Substitutions in an antibody Fv against the pyrophosphatase MutT

The target is the NUDIX-family 8-oxo-dGTP pyrophosphatase MutT from the Rhizobium/Agrobacterium group, or possibly one domain of it: MEVLLITSRETGRWIIPKGWPIAKLAPHQVAEREAWEEAGVKGKAKKRPFGFYTYIKTRANGERVPSVVQVHLLKAREIDEKFPEEKQRSSRWLPPLEAAVLVREPELKSLLGKVEKTVMKPPKA

The starting binder is an antibody Fv with heavy and light variable domains: VH: QVQLVQSGAEVKKPGASVKVSCKAFGYDFLDFAIHWVRQAPGQGLEWVGWIRPLNGETNYAQKFQGRVTMTRDTSISTAYMELSRLRSDDTAVYYCARLLSDEIGFGIWGQGTMVTVSS VL: DIQMTQSPSSVSASVGDRVTIACRASESIYKFLNWYQQRPGKAPQLLIYAASNLLSGVPSRFSGSGSGTDFTLTINSLQPEDFATYYCQQNRDYPRTFGGGTKLEIK

Predicted starting complex, target first:
Amino acid sequence: MEVLLITSRETGRWIIPKGWPIAKLAPHQVAEREAWEEAGVKGKAKKRPFGFYTYIKTRANGERVPSVVQVHLLKAREIDEKFPEEKQRSSRWLPPLEAAVLVREPELKSLLGKVEKTVMKPPKA
Amino acid sequence: QVQLVQSGAEVKKPGASVKVSCKAFGYDFLDFAIHWVRQAPGQGLEWVGWIRPLNGETNYAQKFQGRVTMTRDTSISTAYMELSRLRSDDTAVYYCARLLSDEIGFGIWGQGTMVTVSS
Amino acid sequence: DIQMTQSPSSVSASVGDRVTIACRASESIYKFLNWYQQRPGKAPQLLIYAASNLLSGVPSRFSGSGSGTDFTLTINSLQPEDFATYYCQQNRDYPRTFGGGTKLEIK
Repeated sequence: MEVLLITSRETGRWIIPKGWPIAKLAPHQVAEREAWEEAGVKGKAKKRPFGFYTYIKTRANGERVPSVVQVHLLKAREIDEKFPEEKQRSSRWLPPLEAAVLVREPELKSLLGKVEKTVMKPPKA
Repeated sequence: QVQLVQSGAEVKKPGASVKVSCKAFGYDFLDFAIHWVRQAPGQGLEWVGWIRPLNGETNYAQKFQGRVTMTRDTSISTAYMELSRLRSDDTAVYYCARLLSDEIGFGIWGQGTMVTVSS
Repeated sequence: DIQMTQSPSSVSASVGDRVTIACRASESIYKFLNWYQQRPGKAPQLLIYAASNLLSGVPSRFSGSGSGTDFTLTINSLQPEDFATYYCQQNRDYPRTFGGGTKLEIK
């Protein structure tokens, strides 16, 4: 079983795809859209949140704010070759425990460590 | 409060090297890449490359590959750009810049460092 | 490299005029297009990101539009402080590339 990480555009840190709420979309639908826009991944996200983590975000006006990310599990069904951010980010498929080593946020490390236990799902497909 | 402060103007002869510094204030230096952009007198803007302070990784425009070296010293929150084998068409103002966030463009710029290459 | 073609190279206008500046990319950059204002002797200042989003503090007389390859910056009711050079810049791919600039001069 593997999970997908992408690099942030500016720091090169390993993160999961994420985005802000979008009007008229449920949180899991936002996760689906961000997975495609940032990593070319199409699939179905579970409606029930998997968990939460926090990080510090710099807003458009330069303000630094703590932000809470609601996390949804998404089963990857298709990977597109061309997508909006294809040339700006690297990506890696990794076993969850290896992915947990690479991400920076303590709560996200913990969530990644729980993926196989919680999901009990076959890897990729 | 977030700012980038650059070293002073330099005058160099052709064939020499120049090293420009860019000190970051008001944020965690490791959180953002430092980009370098230059502008020849009366001309437009040209992206030179970036350095990621976290790990020292760099990305240079092809035009500068082999002549530019970007480094950083994380203990003093400072990035450096060194350009070697200078020629007269390297005369420009060199800016360091940072994205405001990864979704937004260059919102934070240094004041610029004029580098003049003349014989 | 993605080439950014900006037109016109200069424009002469009066206070109160409406000015439109065009920027074209050599290939699709989706909406990854920024606009900057640069006053003489100063660093560029970001005005618009993602083609159409005004940065906080930028006057509402500025607007951006477009996607794909063709983009515009519009200044409605030109003010004295708007006389500067304007650059578009794509952030879809590396190297980051800028348009050649449009110098806006008072008539």

The site has three main parts. Target Arg9 to Arg13, largely a loop, meets all three heavy-chain complementarity-determining regions (CDRs). Target Lys57 to Arg64, two strand segments joined by a short loop, faces CDR-H1 and CDR-H3. The target loop from Lys82 to Arg89 lies against CDR-L1 and CDR-L3.

Binder residues are labelled heavy or light, and numbering runs sequentially along each chain, following no antibody scheme. All structures and binding outcomes here are computed predictions, not measurements. Each mutant is made from the best design so far, called the parent sequence, and is compared with it.

1. Light Asp93Trp lowers predicted affinity. In the parent sequence, this CDR-L3 aspartate rests against target Lys87 and forms a salt bridge with it. The mutant cannot be placed reliably on the target, so its contacts are unknown. A bulky, uncharged ring is plausibly a poorer partner for the lysine, and the aspartate stays.

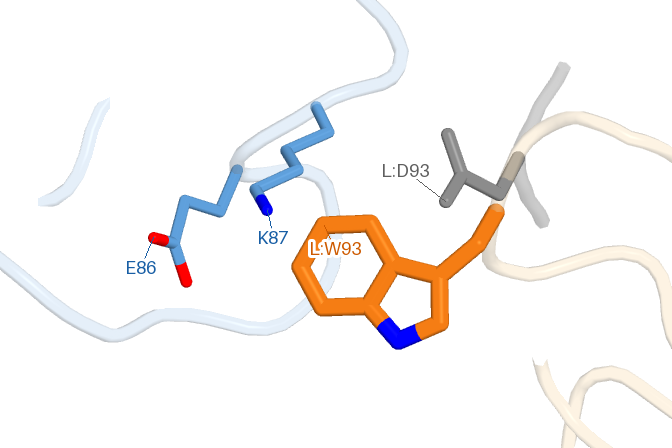
Light Asp93Trp is shown beside target Glu86 and Lys87, with the old side chain gray, the new one orange and target residues blue. The close-ups each come from a single predicted structure, whose polar contacts are dashed; some don't hold up in repeat predictions, and the text doesn't count them.

2. Light Phe32Leu gives a predicted gain. The CDR-L1 phenylalanine touches target Pro84 and Glu85, whereas leucine touches only the proline. Nearby, light Tyr30 gains contact with target Trp36. Target Lys87 loses its salt bridge to light Glu27, but also its contact with the like-charged light Arg92. The smaller side chain may let the light-chain loops settle more comfortably. This mutant becomes the parent sequence.

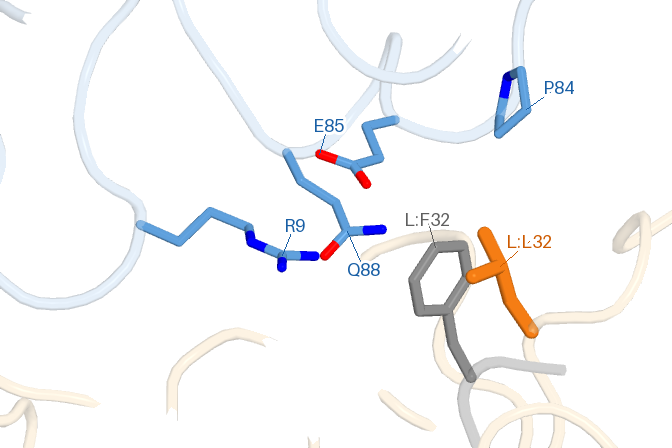
Light Phe32Leu is shown with target Arg9, Pro84, Glu85 and Gln88.

3. Heavy Leu30Val + heavy Ala33Val + light Tyr30Asn produces a large predicted loss and is dropped. In CDR-H1, heavy Leu30 only grazes target Thr11, but heavy Ala33 hydrogen-bonds through its backbone to target Glu10. Light Tyr30 lies against target Trp36, Phe83 and Pro84. No dependable arrangement emerges for the mutant. Crowding of the backbone bonds or removal of the aromatic ring could each be responsible.

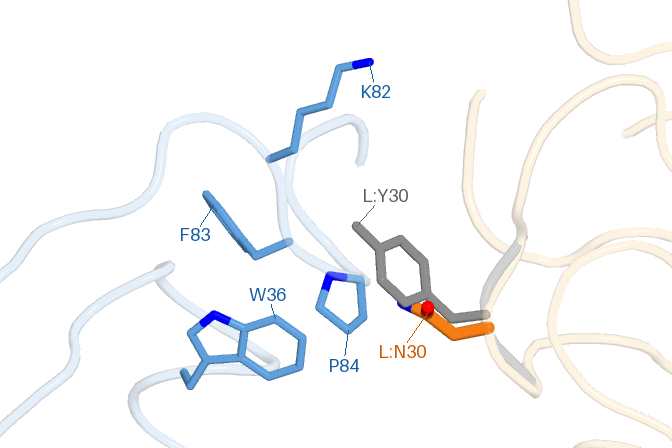
Light Tyr30Asn is laid onto the earlier design's pose, near target Trp36, Lys82, Phe83 and Pro84.

4. With heavy Leu30Val + light Arg92Asn + light Tyr94Trp, predicted affinity is far lower, and the parent sequence stands. Light Arg92 in CDR-L3 hydrogen-bonds to the backbone of target Phe83 and Pro84 and forms a salt bridge with Glu86, while light Tyr94 leans on target Gln88. Heavy Leu30 is peripheral. Asparagine lacks arginine's reach and charge, making it a reasonable suspect, but the mutant's placement is uncertain and no substitution is isolated.

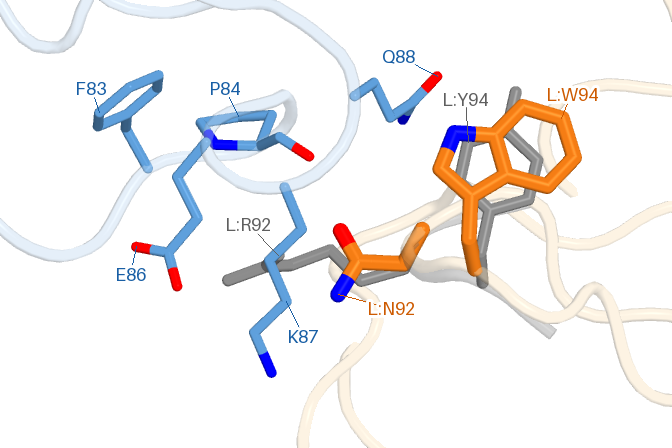
Light Arg92Asn + light Tyr94Trp is shown with target Phe83, Pro84, Glu86, Lys87 and Gln88.

5. Heavy Arg98Met is predicted to be deleterious and is not kept. This arginine, at the base of CDR-H3, only brushes target Ala60, and the mutant has no trustworthy docked position. So slight a contact does not explain the loss. Arginine here often supports the shape of CDR-H3 in antibodies, so the effect may be indirect.

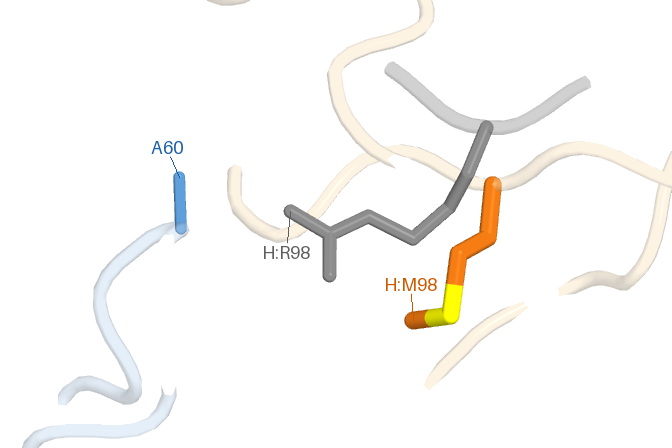
Heavy Arg98Met is shown beside target Ala60.

6. Heavy Arg52Asp + light Arg92Glu sharply lowers predicted affinity and is discarded. Heavy Arg52 in CDR-H2 hydrogen-bonds to the backbone of target Arg9 and covers Thr11 and Gly12. Light Arg92 likewise binds target backbone, as well as Glu86. The mutant's contacts cannot be assigned, but carboxylates cannot replace arginine as donors to backbone carbonyls, and the new glutamate might repel target Glu86. Either charge reversal could account for the result.

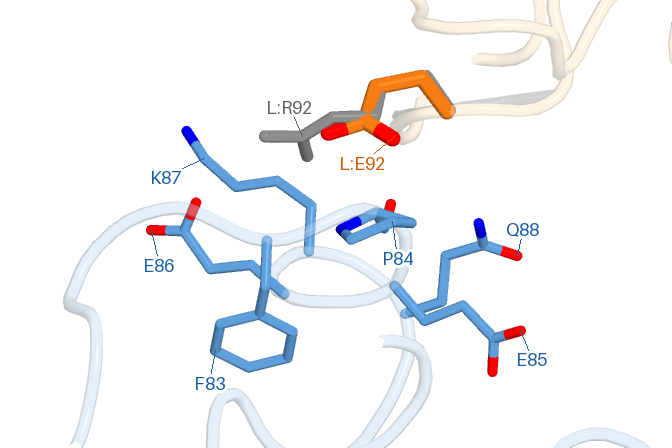
Light Arg92Glu is laid onto the earlier design's pose, beside target Phe83 through Gln88.

7. With heavy Gly26Leu + heavy Leu100Tyr + heavy Ser101Glu, the modelled interface improves. Heavy position 26 in CDR-H1 still only skims target Asn61 and Gly62, and heavy position 100 in CDR-H3 still rests on target Ala60. Heavy Ser101 has no steady partner, whereas glutamate forms a salt bridge with target Lys57, lies against Arg59 and Ala60, and hydrogen-bonds to the Ala60 backbone. Elsewhere, heavy Asp31 gains packing against target Thr58, heavy Asp102 loses a backbone bond to target Arg9, and heavy Glu103 nears the like-charged target Glu38. An acid reaching a basic patch is the likeliest benefit, though it is not tested alone. All three substitutions carry forward.

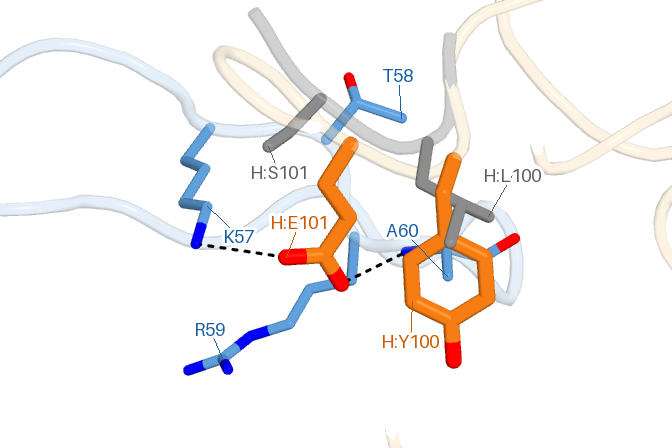
Heavy Leu100Tyr + heavy Ser101Glu is shown with target Lys57, Thr58, Arg59 and Ala60.

8. Heavy Leu30Ile + heavy Asp31Met is predicted to be roughly neutral. Heavy position 30 remains marginal. Heavy Asp31 hydrogen-bonds to target Thr58 and pairs with Arg64, while methionine makes only glancing contacts. The salt bridge from heavy Glu101 to target Lys57 also disappears. The contacts do not explain why this costs so little, although exposed salt bridges often contribute only modestly. The parent sequence is unchanged.

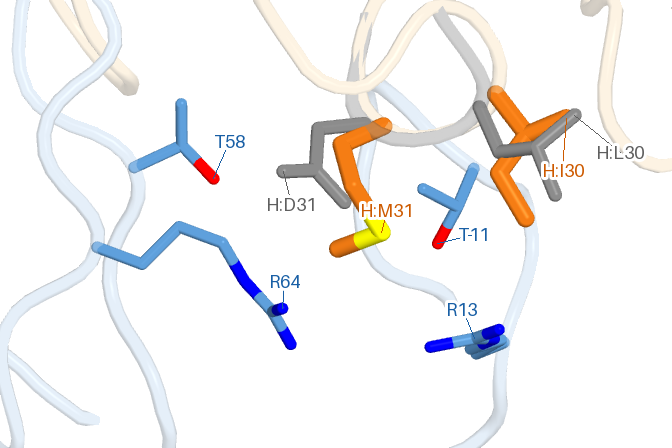
Heavy Leu30Ile + heavy Asp31Met is shown with target Thr11, Arg13, Thr58 and Arg64.

9. Heavy Arg52Asn + heavy Glu103Asp + light Leu32Lys brings a large predicted loss and is set aside. In the parent sequence, heavy Arg52 bonds to the backbone of target Ser8 and Arg9, heavy Glu103 in CDR-H3 pairs with target Arg9 and Arg89, and light Leu32 touches target Pro84. The mutant cannot be positioned with confidence. The shorter heavy-chain side chains may miss their partners, and lysine may suit the nonpolar proline poorly, but these effects cannot be separated.

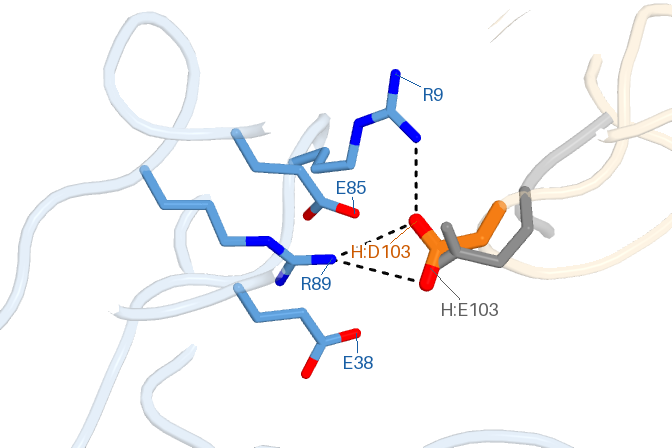
Heavy Glu103Asp is shown among target Arg9, Glu38, Glu85 and Arg89.

10. Heavy Ala33His is predicted to be strongly deleterious, so alanine stays. Its backbone hydrogen-bonds to target Glu10, including a main-chain pairing that requires close approach. The mutant yields no reliable complex. Because this substitution stands alone, the position itself is sensitive, probably because a ring cannot fit where the backbones meet.

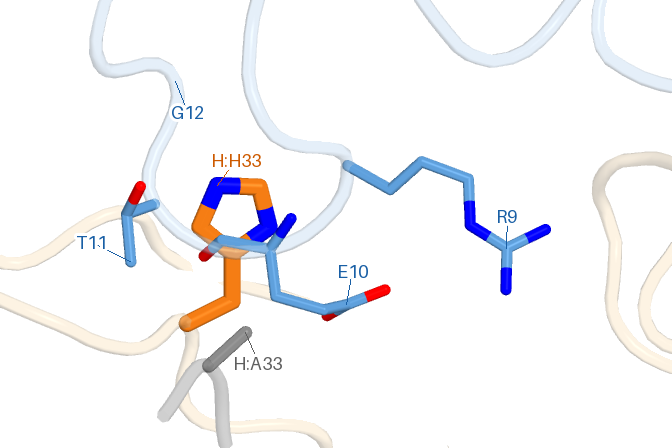
Heavy Ala33His is shown with target Arg9, Glu10, Thr11 and Gly12.

11. With heavy Arg52Lys + light Asp93Glu, the modelled interface deteriorates. Light Glu93 preserves the packing and salt bridge with target Lys87. Heavy Lys52, however, touches only target Glu10, giving up the bonds to the Ser8 and Arg9 backbone and the contact with Thr11 and Gly12. Light Arg96 also comes near the like-charged target Arg9. This suggests, without proving, that heavy position 52 needs arginine's flat, hydrogen-bonding guanidinium group beyond its charge. Neither substitution is kept.

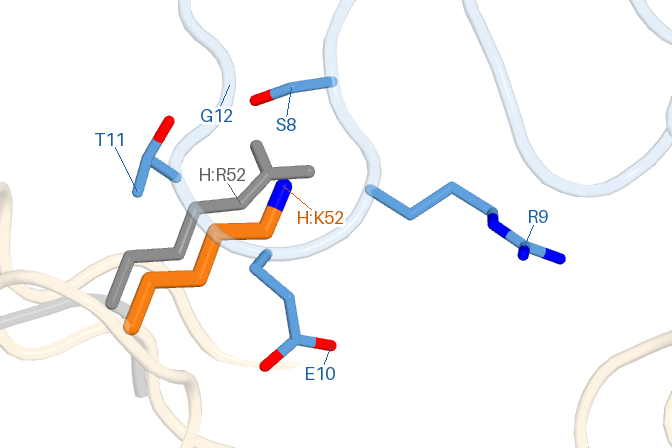
Heavy Arg52Lys is shown beside target Ser8 through Gly12.

12. For heavy Asp28Glu + heavy Ala33Glu + heavy Glu101Ile, predicted affinity is much lower, and the parent sequence stands. Heavy Asp28 in CDR-H1 pairs with target Arg64, heavy Ala33 binds target Glu10, and heavy Glu101 engages target Lys57, Arg59 and Ala60. The new geometry is unresolved. Enlarging the alanine again accompanies a steep decline, although lengthening the aspartate or removing the CDR-H3 acid may contribute.

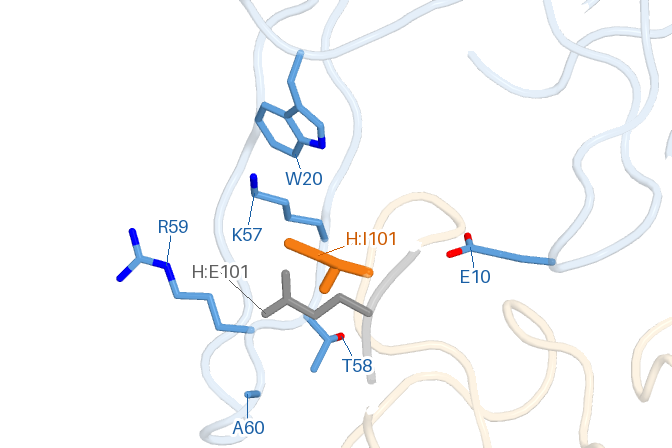
Heavy Glu101Ile is shown with target Glu10, Trp20 and Lys57 through Ala60.

13. Heavy Leu99Asn + heavy Glu103Lys is predicted to be beneficial. In CDR-H3, heavy Asn99 keeps leucine's contact with target Glu10 and adds a hydrogen bond to it. Heavy Glu103 pairs with target Arg9 and Arg89 but sits near the acidic Glu38 and Glu85. Lysine instead forms salt bridges with target Glu34, Glu38 and Glu85, at the price of lying near Arg89. Heavy Asp102 gains a salt bridge to target Arg9 while approaching Glu10, and light Arg96 nears target Arg9. Either substitution could supply the benefit, and both enter the parent sequence.

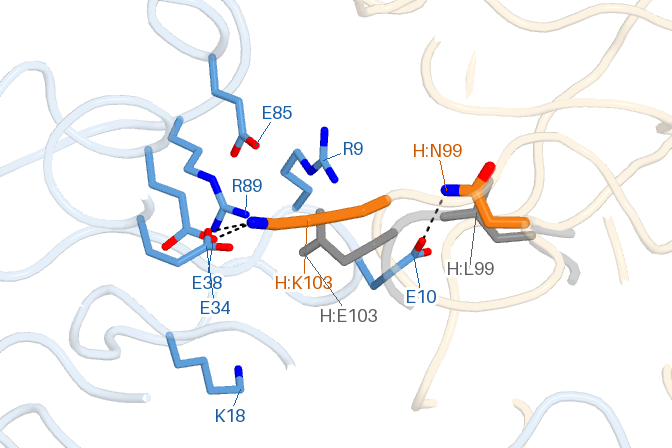
Heavy Leu99Asn + heavy Glu103Lys is shown with target Arg9, Glu10, Glu34, Glu38, Glu85 and Arg89.

14. Heavy Lys103Asp leaves predicted affinity about the same. Aspartate gives up lysine's acidic partners and pairs with target Arg9, near the like-charged Glu10. Heavy Asp102 trades its salt bridge for hydrogen bonds with target Arg9 and Trp20. This patch of mixed charge apparently offers partners to either sign, which cautions against crediting the previous gain to the positive charge alone. Lysine is retained.

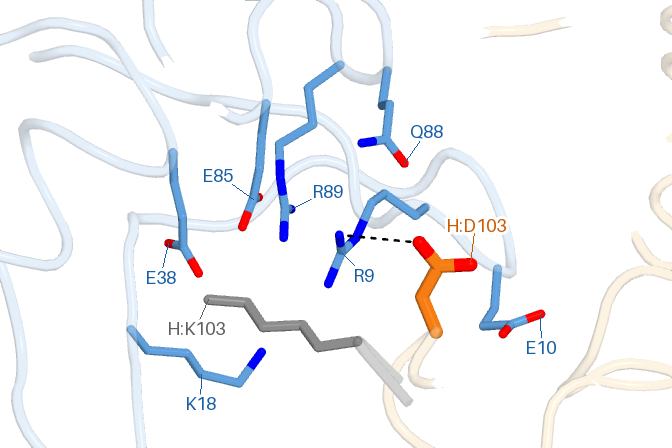
Heavy Lys103Asp is shown with target Arg9, Glu10, Glu38, Glu85 and Arg89.

15. Light Tyr30Leu makes the modelled interface deteriorate markedly and is dropped. Tyrosine spans target Trp36, Phe83 and Pro84, whereas leucine reaches only the proline. Some heavy-chain contacts with target Thr58, Arg59 and Arg64 also vanish. Hydrophobicity alone seems insufficient here, perhaps because the target's cluster of rings is best matched by a broad aromatic face.

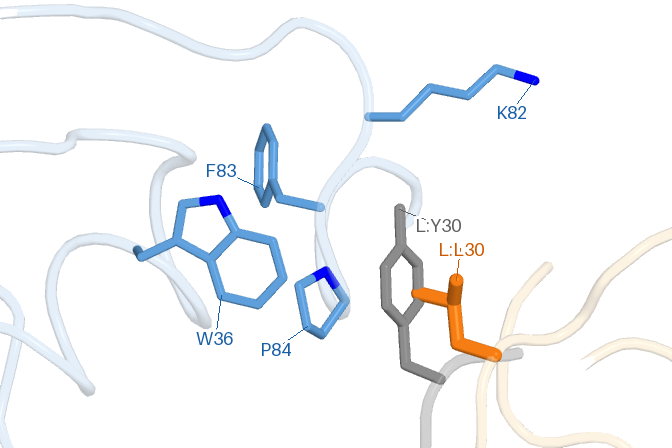
Light Tyr30Leu is shown with target Trp36, Lys82, Phe83 and Pro84.

16. Heavy Arg98Leu causes a large predicted loss. Leucine actually sits more firmly against target Ala60 than arginine does. Yet heavy Asp31 loses its salt bridge to target Arg64, heavy Phe32 its contact with target Glu10, and heavy Arg52 its bond to the target Ser8 backbone. Together with the methionine result, these scattered changes suggest that the arginine organizes the heavy-chain loops. It stays in the parent sequence.

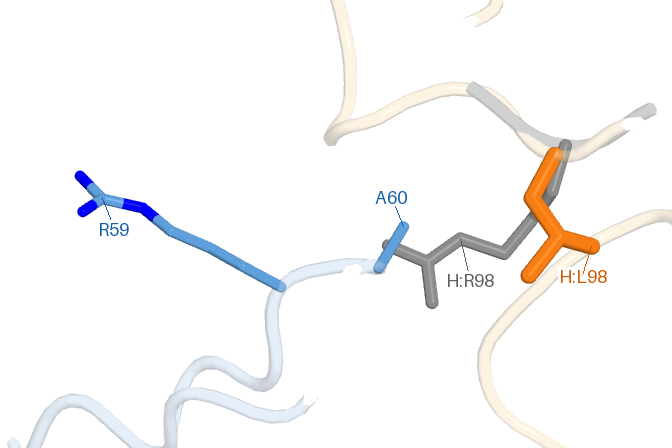
Heavy Arg98Leu is shown beside target Arg59 and Ala60.

17. With light Tyr30Asp, predicted affinity is lower, and tyrosine is kept. Aspartate finds no lasting partner in place of target Trp36, Phe83 and Pro84, and light Arg92 loses its polar bonds to target Phe83, Pro84 and Glu86. The ring may therefore steady its neighbour as well. The contacts do not explain why aspartate costs less than leucine.

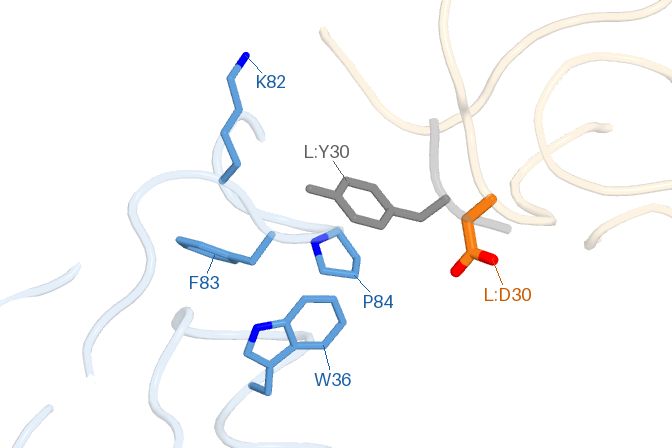
Light Tyr30Asp is shown with target Trp36, Lys82, Phe83 and Pro84.

The best design overall is mutant 13, which carries heavy Gly26Leu + heavy Leu99Asn + heavy Leu100Tyr + heavy Ser101Glu + heavy Glu103Lys + light Phe32Leu. Its predicted affinity is far higher than that of the starting design, and its interface is modelled with moderate confidence.

Its sequence is: VH: QVQLVQSGAEVKKPGASVKVSCKAFLYDFLDFAIHWVRQAPGQGLEWVGWIRPLNGETNYAQKFQGRVTMTRDTSISTAYMELSRLRSDDTAVYYCARNYEDKIGFGIWGQGTMVTVSS VL: DIQMTQSPSSVSASVGDRVTIACRASESIYKLLNWYQQRPGKAPQLLIYAASNLLSGVPSRFSGSGSGTDFTLTINSLQPEDFATYYCQQNRDYPRTFGGGTKLEIK

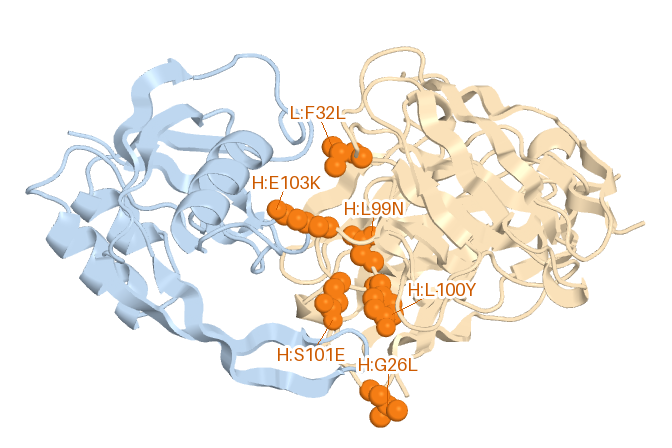
The whole final complex is shown with the target pale blue, the binder pale orange and side chains that differ from the start as orange spheres.

Around target Ser8 to Gly12, the predictions favor close recognition of the backbone. That means a small alanine at heavy 33 and arginine at heavy 52, although the arginine is only ever replaced alongside other substitutions. At target Trp36 and Phe83 to Gln88, they favor an aromatic tyrosine at light 30, leucine over phenylalanine at light 32, and aspartate over tryptophan at light 93. Combined substitutions also point to arginine at light 92, which can bind both backbone and an acid.

In CDR-H3, the predictions favor arginine at heavy 98 despite its slight contact. They also favor a hydrogen-bonding asparagine at heavy 99 beside target Glu10 and a glutamate at heavy 101 facing target Lys57 and Arg59, though neither is isolated. Heavy 103 accepts lysine or aspartate, and heavy 30 and 31 show some tolerance. The changes to avoid are adding bulk at heavy 33, removing the ring at light 30, placing a hydrophobic side chain at heavy 98, and replacing the arginines that hold the target's backbone.